Designing a minibinder against Sen15

The target is a tRNA-splicing endonuclease subunit Sen15 domain-containing protein from Neocallimastigaceae.

Target sequence: MEKNPMYSNVKEYCEKYPLKSYNIFQTYLDLCLVKKYEIKNFIDVKELKTIAFEVKNPKENENSIVIPMGINETWSIETLNKTFVELKDISSIIYAILSSDSSIVYYRVSKGMVPPSKLNNTI

Starting binder sequence: SLRARLPLPEGGQPVAIDIELLDPSHRSRAREHARIVAAQLRKDAEDLPGSSRERAVAEIRRFVESVERLN

The predicted pose of the binder on its target:
């Protein structure tokens, strides 16, 4: 981790949340090197005790919020709701789930405010 | 795409959470993640009122089954 020159770009964030440092750094590398997203901002997510990345996907019009998570971290409806409250005007986030083999799986989690008729017709 | 829609246990107003697996290229890891997430969400769904709880459990099961079929 410290031998990679890209670590200096996230060192202060990894030091703020040492228990998440590997998750933060591995997600940063995947976003930059594999997904090739532009990192627009670093966001402190106090509810989850981690740093999220605001990224621009060149294929999308809106920026995305990517949150590094460990596979065994709590995924609860209460935690999701508190996270959306903390991030305010965000209706969608992306969890980057790091497993023990360092693979990352991405899940989009959105608050659904779609009218019931559309919900019944969409799969 | 793999989706689950879960009612939130929030004061008075049903709000759906839509969960979508964005990249299923890691099938065994996606399956492992889905089962862990589903277990936690099933536990939370026990606090929902009757029909909402049943719907949430059914949606969670459907989501896990869909991820398992990626094999």
């Amino acid at each position: 981790m410290e031998k990679n020159p890209m670590y200096s770009n996230v060192k202060e964030y990894c030091e703020k949340y040492p228990l998440k440092s590997y998750n933060i750094f591995q997600t940063y590398l995947d976003l930059c090197l594999v997904k090739k997203y532009e990192i627009k901002n670093f966001i402190d997510v106090k509810e989850l005790k981690t740093i999220a990345f605001e990224v621009k996907n060149p294929k999308e019009n809106e920026n995305s919020i990517v949150i590094p998570m460990g596979i065994n971290e709590t995924w609860s409806i209460e935690t999701l709701n508190k996270t959306f409250v903390e991030l305010k005007d965000i209706s969608s986030i992306i969890y980057a789930i790091l497993s023990s083999d360092s693979s990352i799986v991405y899940y989009r989690v959105s608050k659904g405010m779609v009218p019931p008729s559309k919900l019944n017709n969409t799969i | 795409s793999l989706r689950a829609r879960l009612p939130l246990p929030e004061g008075g107003q049903p709000v759906a959470i839509d969960i979508e697996l964005l990249d299923p290229s890691h099938r065994s890891r996606a399956r492992e993640h889905a089962r862990i997430v589903a277990a936690q969400l099933r536990k939370d769904a026990e606090d929902l009122p009757g029909s909402s709880r049943e719907r949430a459990v059914a949606e969670i099961r459907r989501f896990v089954e869909s991820v398992e079929r990626l094999n």

All structures here are computer models, and the binding outcomes drawn from them are predictions, not measurements.

1. Is V37->I a gain or a loss for binding? It is a predicted gain. V37, in the binder's first helix, rests against the target's W75. Isoleucine keeps that contact and also reaches the target's Y107, so its extra carbon probably fills space between the two rings. The binder's H33 gains a hydrogen bond to the target's S99, while its I19 leaves W75. This mutant becomes the parent sequence, the base for further substitutions.

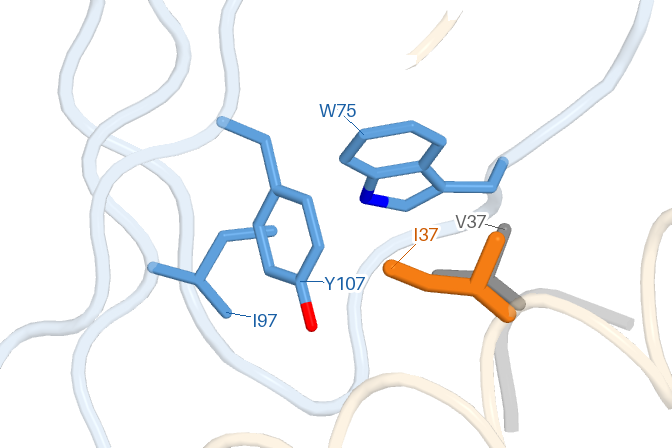
V37->I beside target W75, I97 and Y107, with the old side chain gray, the new one orange and target residues blue. Only one of the repeated predictions is pictured each time, with dashes for its possible hydrogen bonds; some don't hold up in repeat predictions, and the text doesn't count them.

2. If only mutants that improve binding are worth keeping, does D18->Y + L41->A qualify? It does not; predicted binding goes down. D18, in the binder's second strand, pairs its backbone with the target's S110, and L41, in the first helix, lies against the target's W75 and S76. The mutant has no reliable modelled pose. Shrinking L41 may remove useful hydrophobic surface, but the two effects cannot be separated.

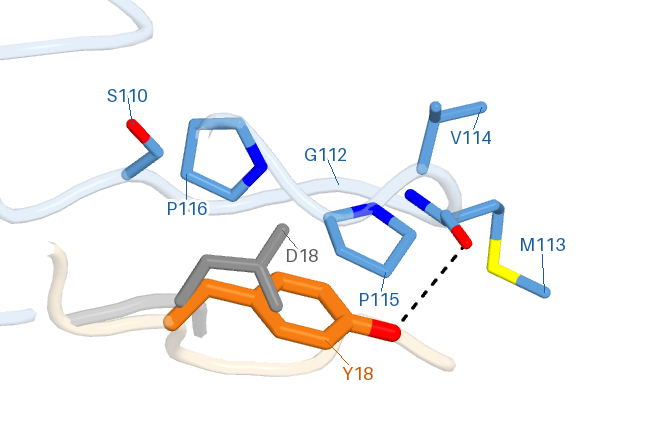
D18->Y near target S110 and the stretch from G112 to P116.

3. What is the binding outcome of A34->I? The model shows no meaningful shift. A34, in the binder's first helix, only grazes the target's Y107. Isoleucine sits firmly against the ring, but the binder's L22 loses its own contact there, so the changes may cancel. The parent sequence stays.

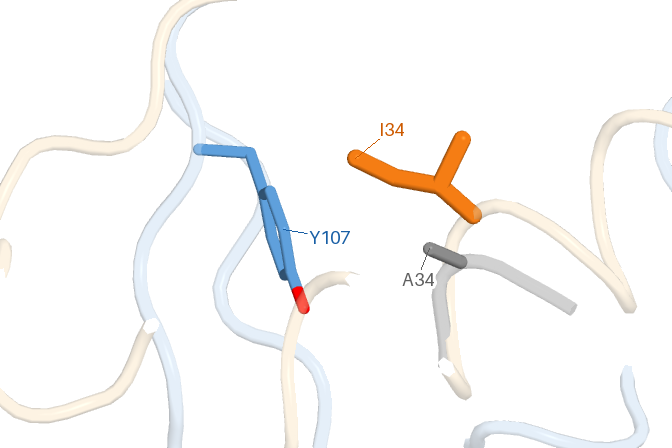
A34->I next to target Y107.

4. What happens to binding with L8->T? It is predicted to weaken. L8, in the binder's first strand, leans on N81 in a target helix. With threonine, the complex cannot be modelled with confidence. A shorter, more polar side chain may cover this helix less well, and the substitution is dropped.

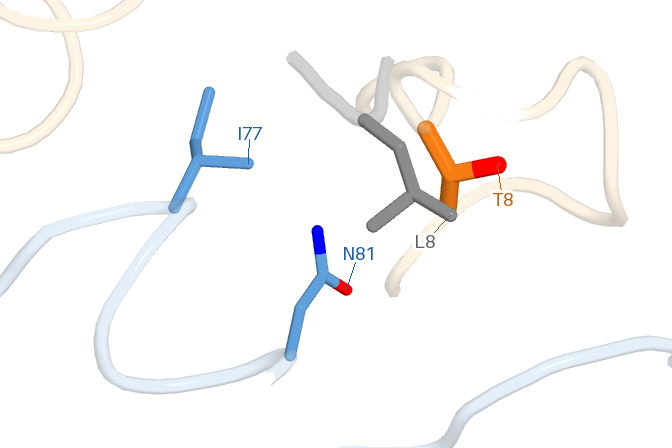
L8->T near target I77 and N81.

5. Does P7->A + I17->P bind more or less avidly than the parent sequence? Less avidly, by prediction. The binder's P7 just brushes the target's I77, while I17, in the second strand, contacts the target's L80. No dependable pose emerges for the mutant. Proline lacks a backbone NH and suits strands poorly, making it the natural suspect, though neither substitution is tested alone.

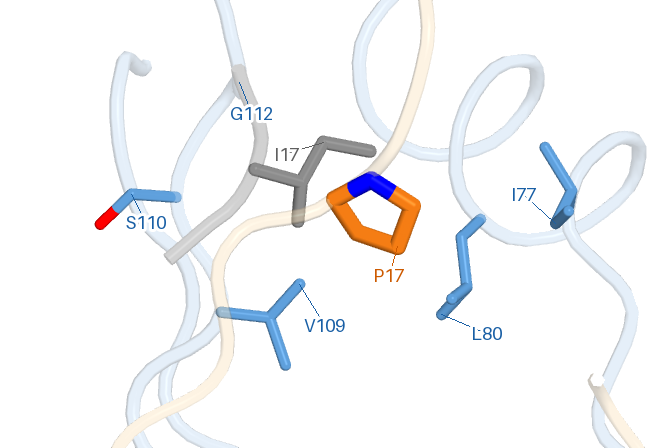
I17->P among target I77, L80, V109, S110 and G112.

6. What consequence does L8->F + D18->V have for binding? Computed binding becomes stronger. The binder's position 8 trades the target's N81 for I77, a nonpolar partner suited to a phenyl ring. V18 keeps the backbone pairing with the target's S110, and valine favors strands more than aspartate does. Either could be responsible. The binder's E10 also gains a salt bridge to the target's K111, and its I17 touches that lysine, although its I19 leaves the target's Y107. Both substitutions enter the parent sequence.

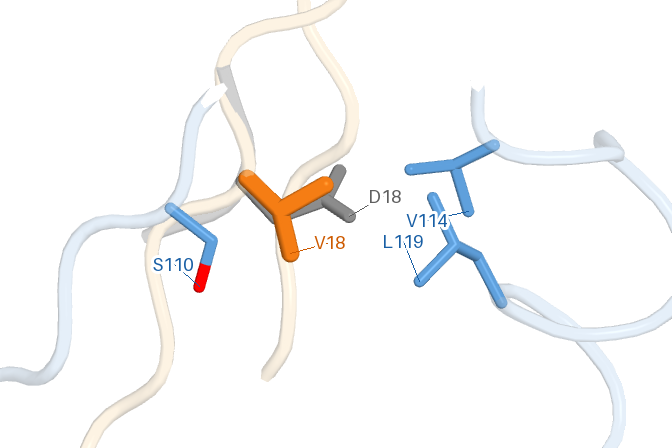
D18->V with target S110, V114 and L119.

7. Does A34->S come out as a gain or a loss? It comes out as a large predicted gain. In this parent sequence, the backbone of the binder's A34 already hydrogen-bonds to the target's Y107. Serine keeps that bond and adds another through its hydroxyl. Since isoleucine made no difference here earlier, a small polar partner seems to suit the tyrosine better than added bulk. The binder's I19 regains the target's W75, while its I17 leaves the target's L80. S34 is carried forward.

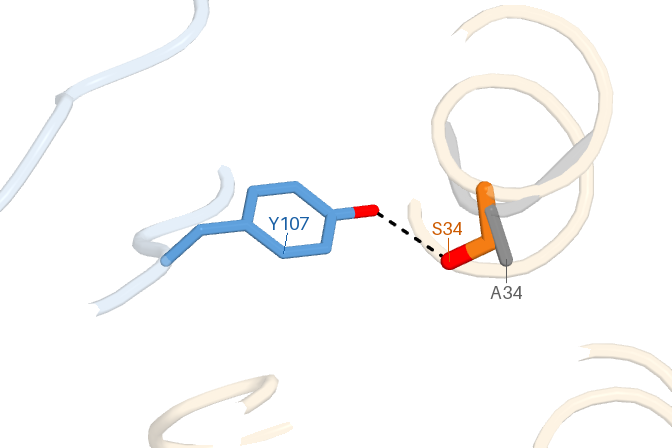
A34->S beside target Y107.

8. Does A16->L + I17->F qualify as an improvement? No; predicted binding falls sharply. Binder position 17 goes from touching the target's I77 and K111 to a broad patch made of L80, N81, F84 and V109 through K111. However, position 16 loses its backbone pairing with the target's G112, the whole pose shifts, and the binder's S34 loses its backbone bond to the target's Y107. Disturbed strand pairing may outweigh the new packing, but this mutant alone cannot assign blame.

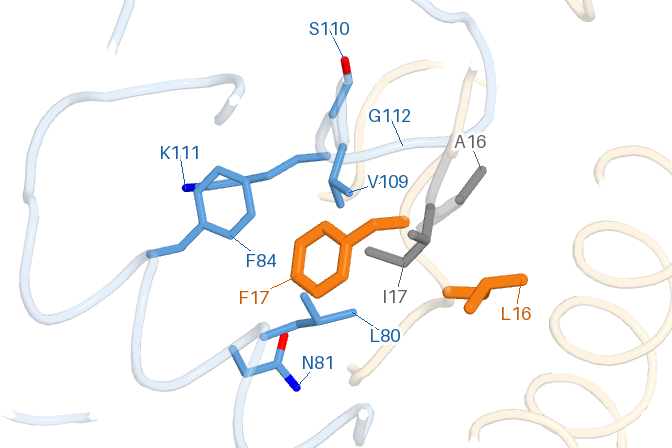
I17->F + A16->L with target L80, N81, F84 and V109 through G112.

9. What outcome follows from L22->I + H33->S? Predicted binding hardly moves. In the loop after the binder's second strand, I22 keeps leucine's contacts with the target's I94, Y106 and R108 but loses Y107. In the first helix, S33 gives up histidine's contacts with the target's I97, S99 and V105, yet hydrogen-bonds to Y107, which may compensate. Neither substitution is kept.

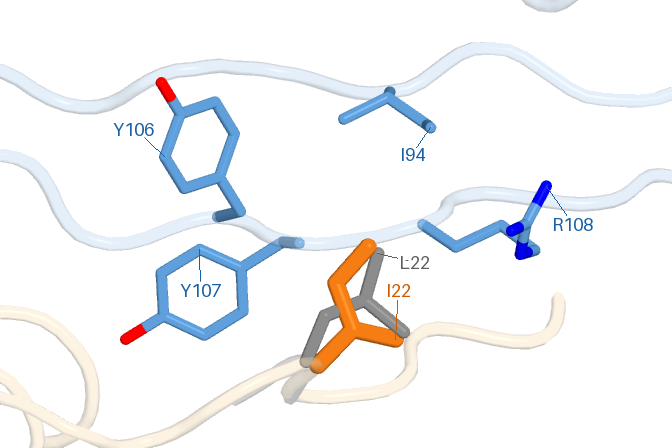
L22->I among target I94, Y106, Y107 and R108.

10. What happens with L22->I alone? Binding gets much weaker in the model. Like leucine, the binder's I22 touches the target's I94, Y106, Y107 and R108 and pairs its backbone with Y106. The contacts explain neither the drop nor its absence when H33->S is present. L22 stays.

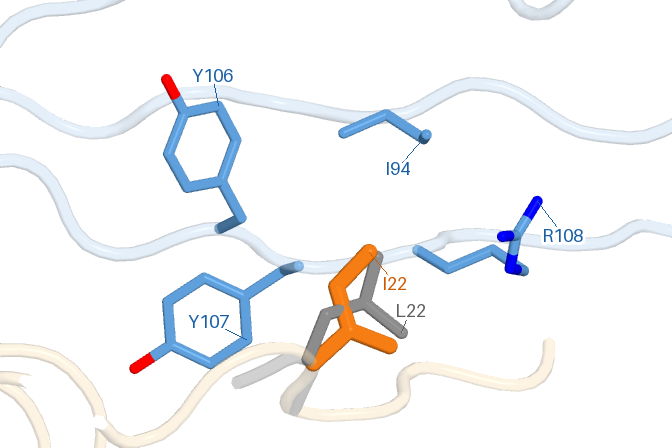
L22->I with target I94 and Y106 through R108.

11. Does I17->F + S52->F bind more or less avidly than the parent sequence? It is predicted to bind more avidly. The binder's F17 retains the target's I77 and K111 and adds L80, N81, F84 and V109, a largely hydrophobic pocket between helix and strand that suits an aromatic ring. The binder's E10 gains a hydrogen bond to N81, while its H33 loses the one to the target's S99. Position 52, in the second helix, makes no lasting target contact with either residue. F17 is thus the likelier cause, although it is not isolated. Both join the parent sequence.

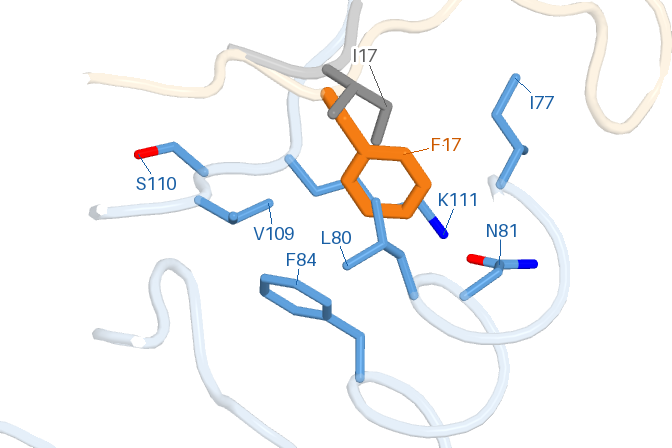
I17->F among target I77, L80, N81, F84 and V109 through K111.

12. What consequence does A16->L have by itself? Predicted binding becomes far weaker. The binder's L16 keeps the backbone pairing with the target's G112 and adds contact with V114. Farther away, the binder's I19 leaves the target's W75, and its Q40 loses a bond to the target's E73 backbone. Bulk here may disturb how the binder sits, which would also fit mutant 8. Alanine is retained.

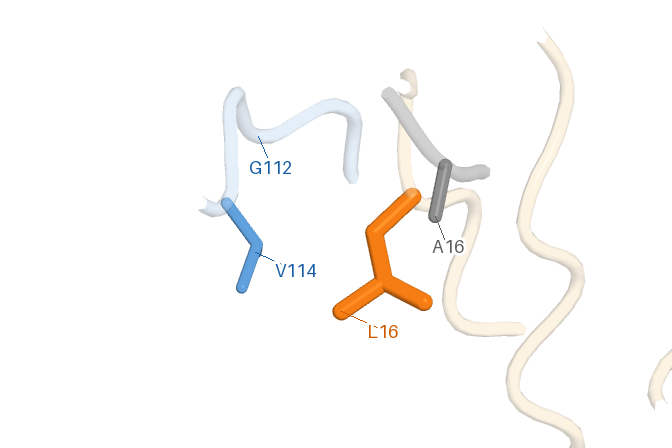
A16->L beside target G112 and V114.

13. Is F17->H + D23->N a gain or a loss? It is a large predicted loss. The binder's H17 hydrogen-bonds to the target's N81 and still touches I77, but gives up L80, F84, V109 and K111, as might be expected of a smaller, polar ring. In the binder's loop, neutral N23 loses aspartate's salt bridge to the target's K35. Both changes plausibly hurt, in unknown proportions.

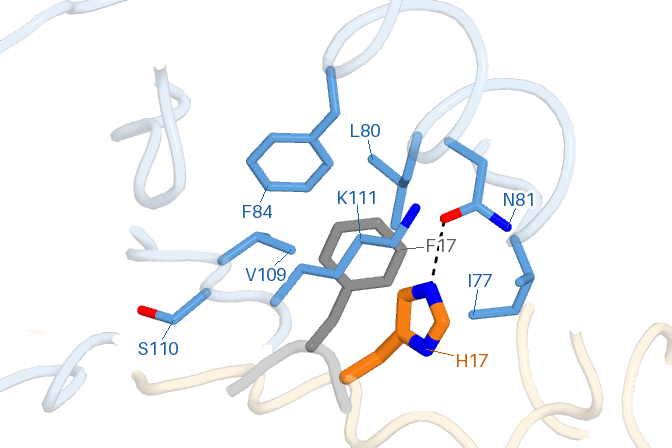
F17->H with target I77, L80, N81, F84 and V109 through K111.

14. Does L21->I earn a place by improving binding? It does not; computed binding declines. L21, in the binder's second strand, lies against the target's Y107. Isoleucine keeps that contact and adds the target's V105, so the contacts offer no explanation for the loss.

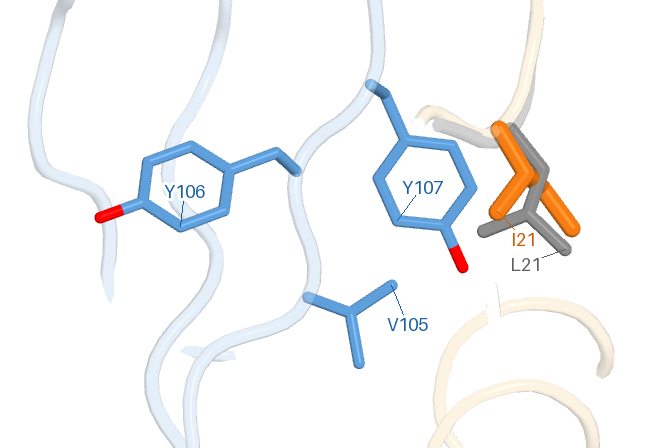
L21->I near target V105, Y106 and Y107.

15. What is the binding outcome of H33->S + Q40->R? No real shift is predicted. The binder's S33 exchanges contacts with the target's I71, I97 and S99 for a hydrogen bond to Y107. Farther along the same helix, Q40 bonds to the backbone of the target's E73 and W75, whereas the longer arginine bonds to that of N72. These exchanges appear to balance, and the parent sequence stands.

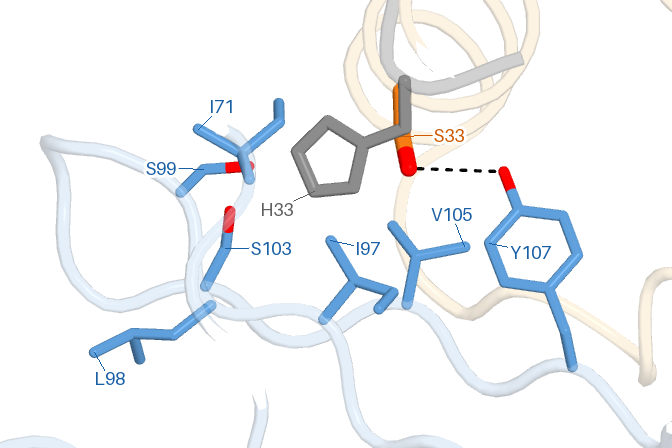
H33->S among target I71, I97, S99, V105 and Y107.

16. What happens if H33->S is made alone? Modelled binding is roughly unchanged. The binder's S33 keeps the target's I71 and Y107 but no longer reaches I97, S99 or V105. Its new hydrogen bond to Y107 seems to be worth about as much as histidine's wider packing. H33 remains.

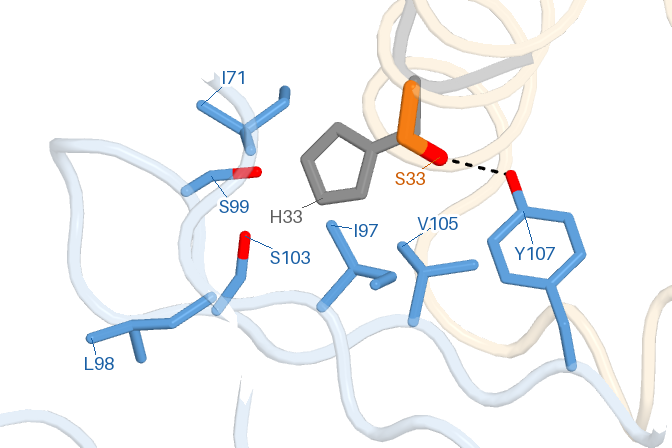
H33->S with target I71, I97 through S99, V105 and Y107.

17. Does L22->I + H33->S bind more or less avidly than the present parent sequence? About equally avidly, by prediction. The binder's I22 preserves all of leucine's contacts, and S33 again trades packing for a hydrogen bond to the target's Y107. As in mutant 9, serine seems to mask the cost of I22, for reasons the contacts do not reveal.

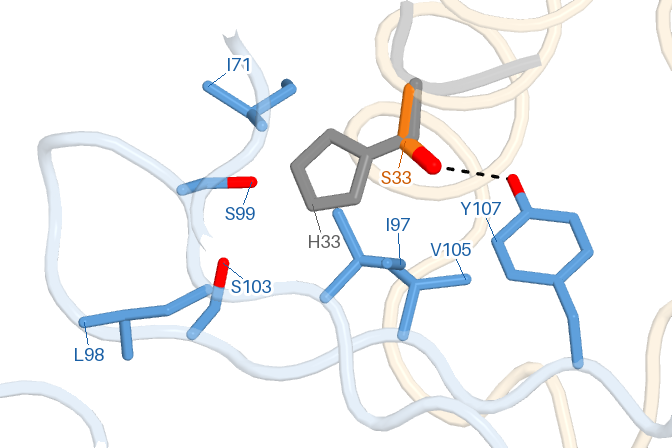
H33->S near target I71, I97, S99, S103, V105 and Y107.

18. What consequence does L2->I + I19->L have? Essentially none for predicted binding. Position 2, in a binder loop, has no steady contact before or after. In the second strand, L19 holds the target's W75 and Y107 but loses V109. The binder's Q40 and F63 pick up packing on W75 and Y107 respectively, perhaps making up the difference. Neither substitution is adopted.

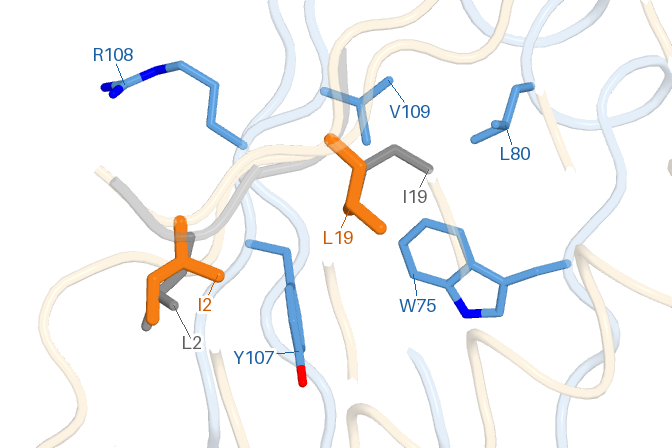
I19->L + L2->I, with target W75, L80 and Y107 through V109.

19. Is I19->L + Q40->R a gain or a loss? It is a predicted loss. The binder's L19 now touches only the target's Y107, losing W75 and V109. R40 bonds to the backbone of the target's I71 and E73, abandoning glutamine's bond to W75. Each substitution was tolerated in another pairing, so loosening both holds on W75 at once may be the problem.

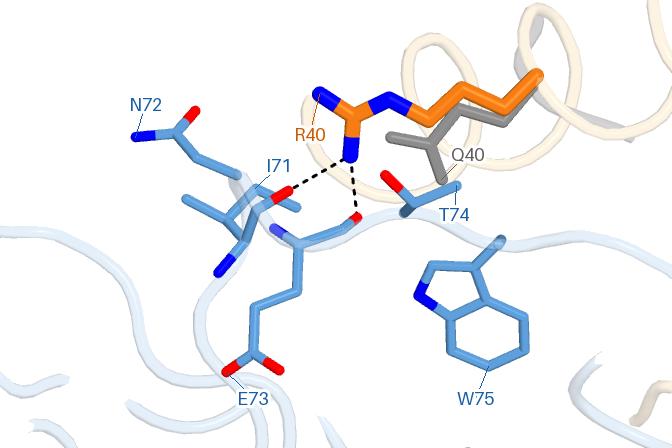
Q40->R beside target I71 through W75.

The best design is mutant 11, predicted to bind far better than the start. It carries L8->F + I17->F + D18->V + A34->S + V37->I + S52->F.

Final binder sequence: SLRARLPFPEGGQPVAFVIELLDPSHRSRAREHSRIIAAQLRKDAEDLPGSFRERAVAEIRRFVESVERLN

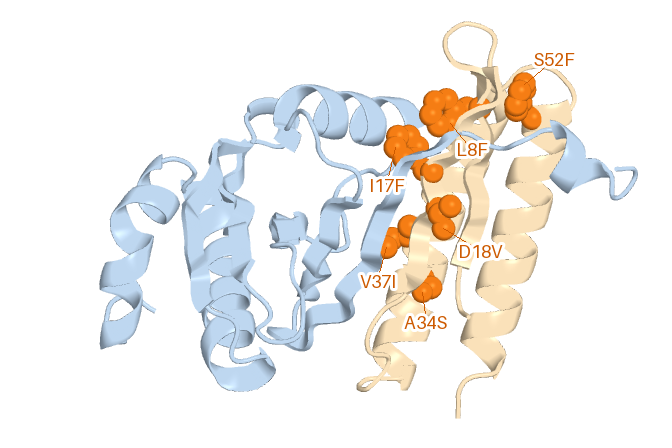
The final complex, with the target pale blue, the binder pale orange and side chains that differ from the start as orange spheres.

The predictions favor a binder whose positions 14, 16, 18, 20 and 22 pair backbone to backbone with the target's V114, G112, S110, R108 and Y106. Along that stretch they favor small alanine at 16, valine at 18, leucine at 21 and 22, and phenylalanine at 17 to fill the pocket by the target's L80, F84 and V109. A second phenylalanine, at binder position 8, covers the target's I77.

Around the target's W75 and Y107, the models favor hydrophobic I19, I37 and L41 from the binder, with hydrogen bonds from its Q40 and especially S34. Binder position 33 accepts histidine or serine. At the edges, the binder's E10, D23 and R29 complement the target's K111, K35 and D101.

The predictions argue against leucine at binder position 16, threonine at 8, isoleucine at 21 or by itself at 22, and L19 together with R40. Proline or histidine at 17, tyrosine at 18, asparagine at 23 and alanine at 41 are also suspect, though each appears only alongside another substitution.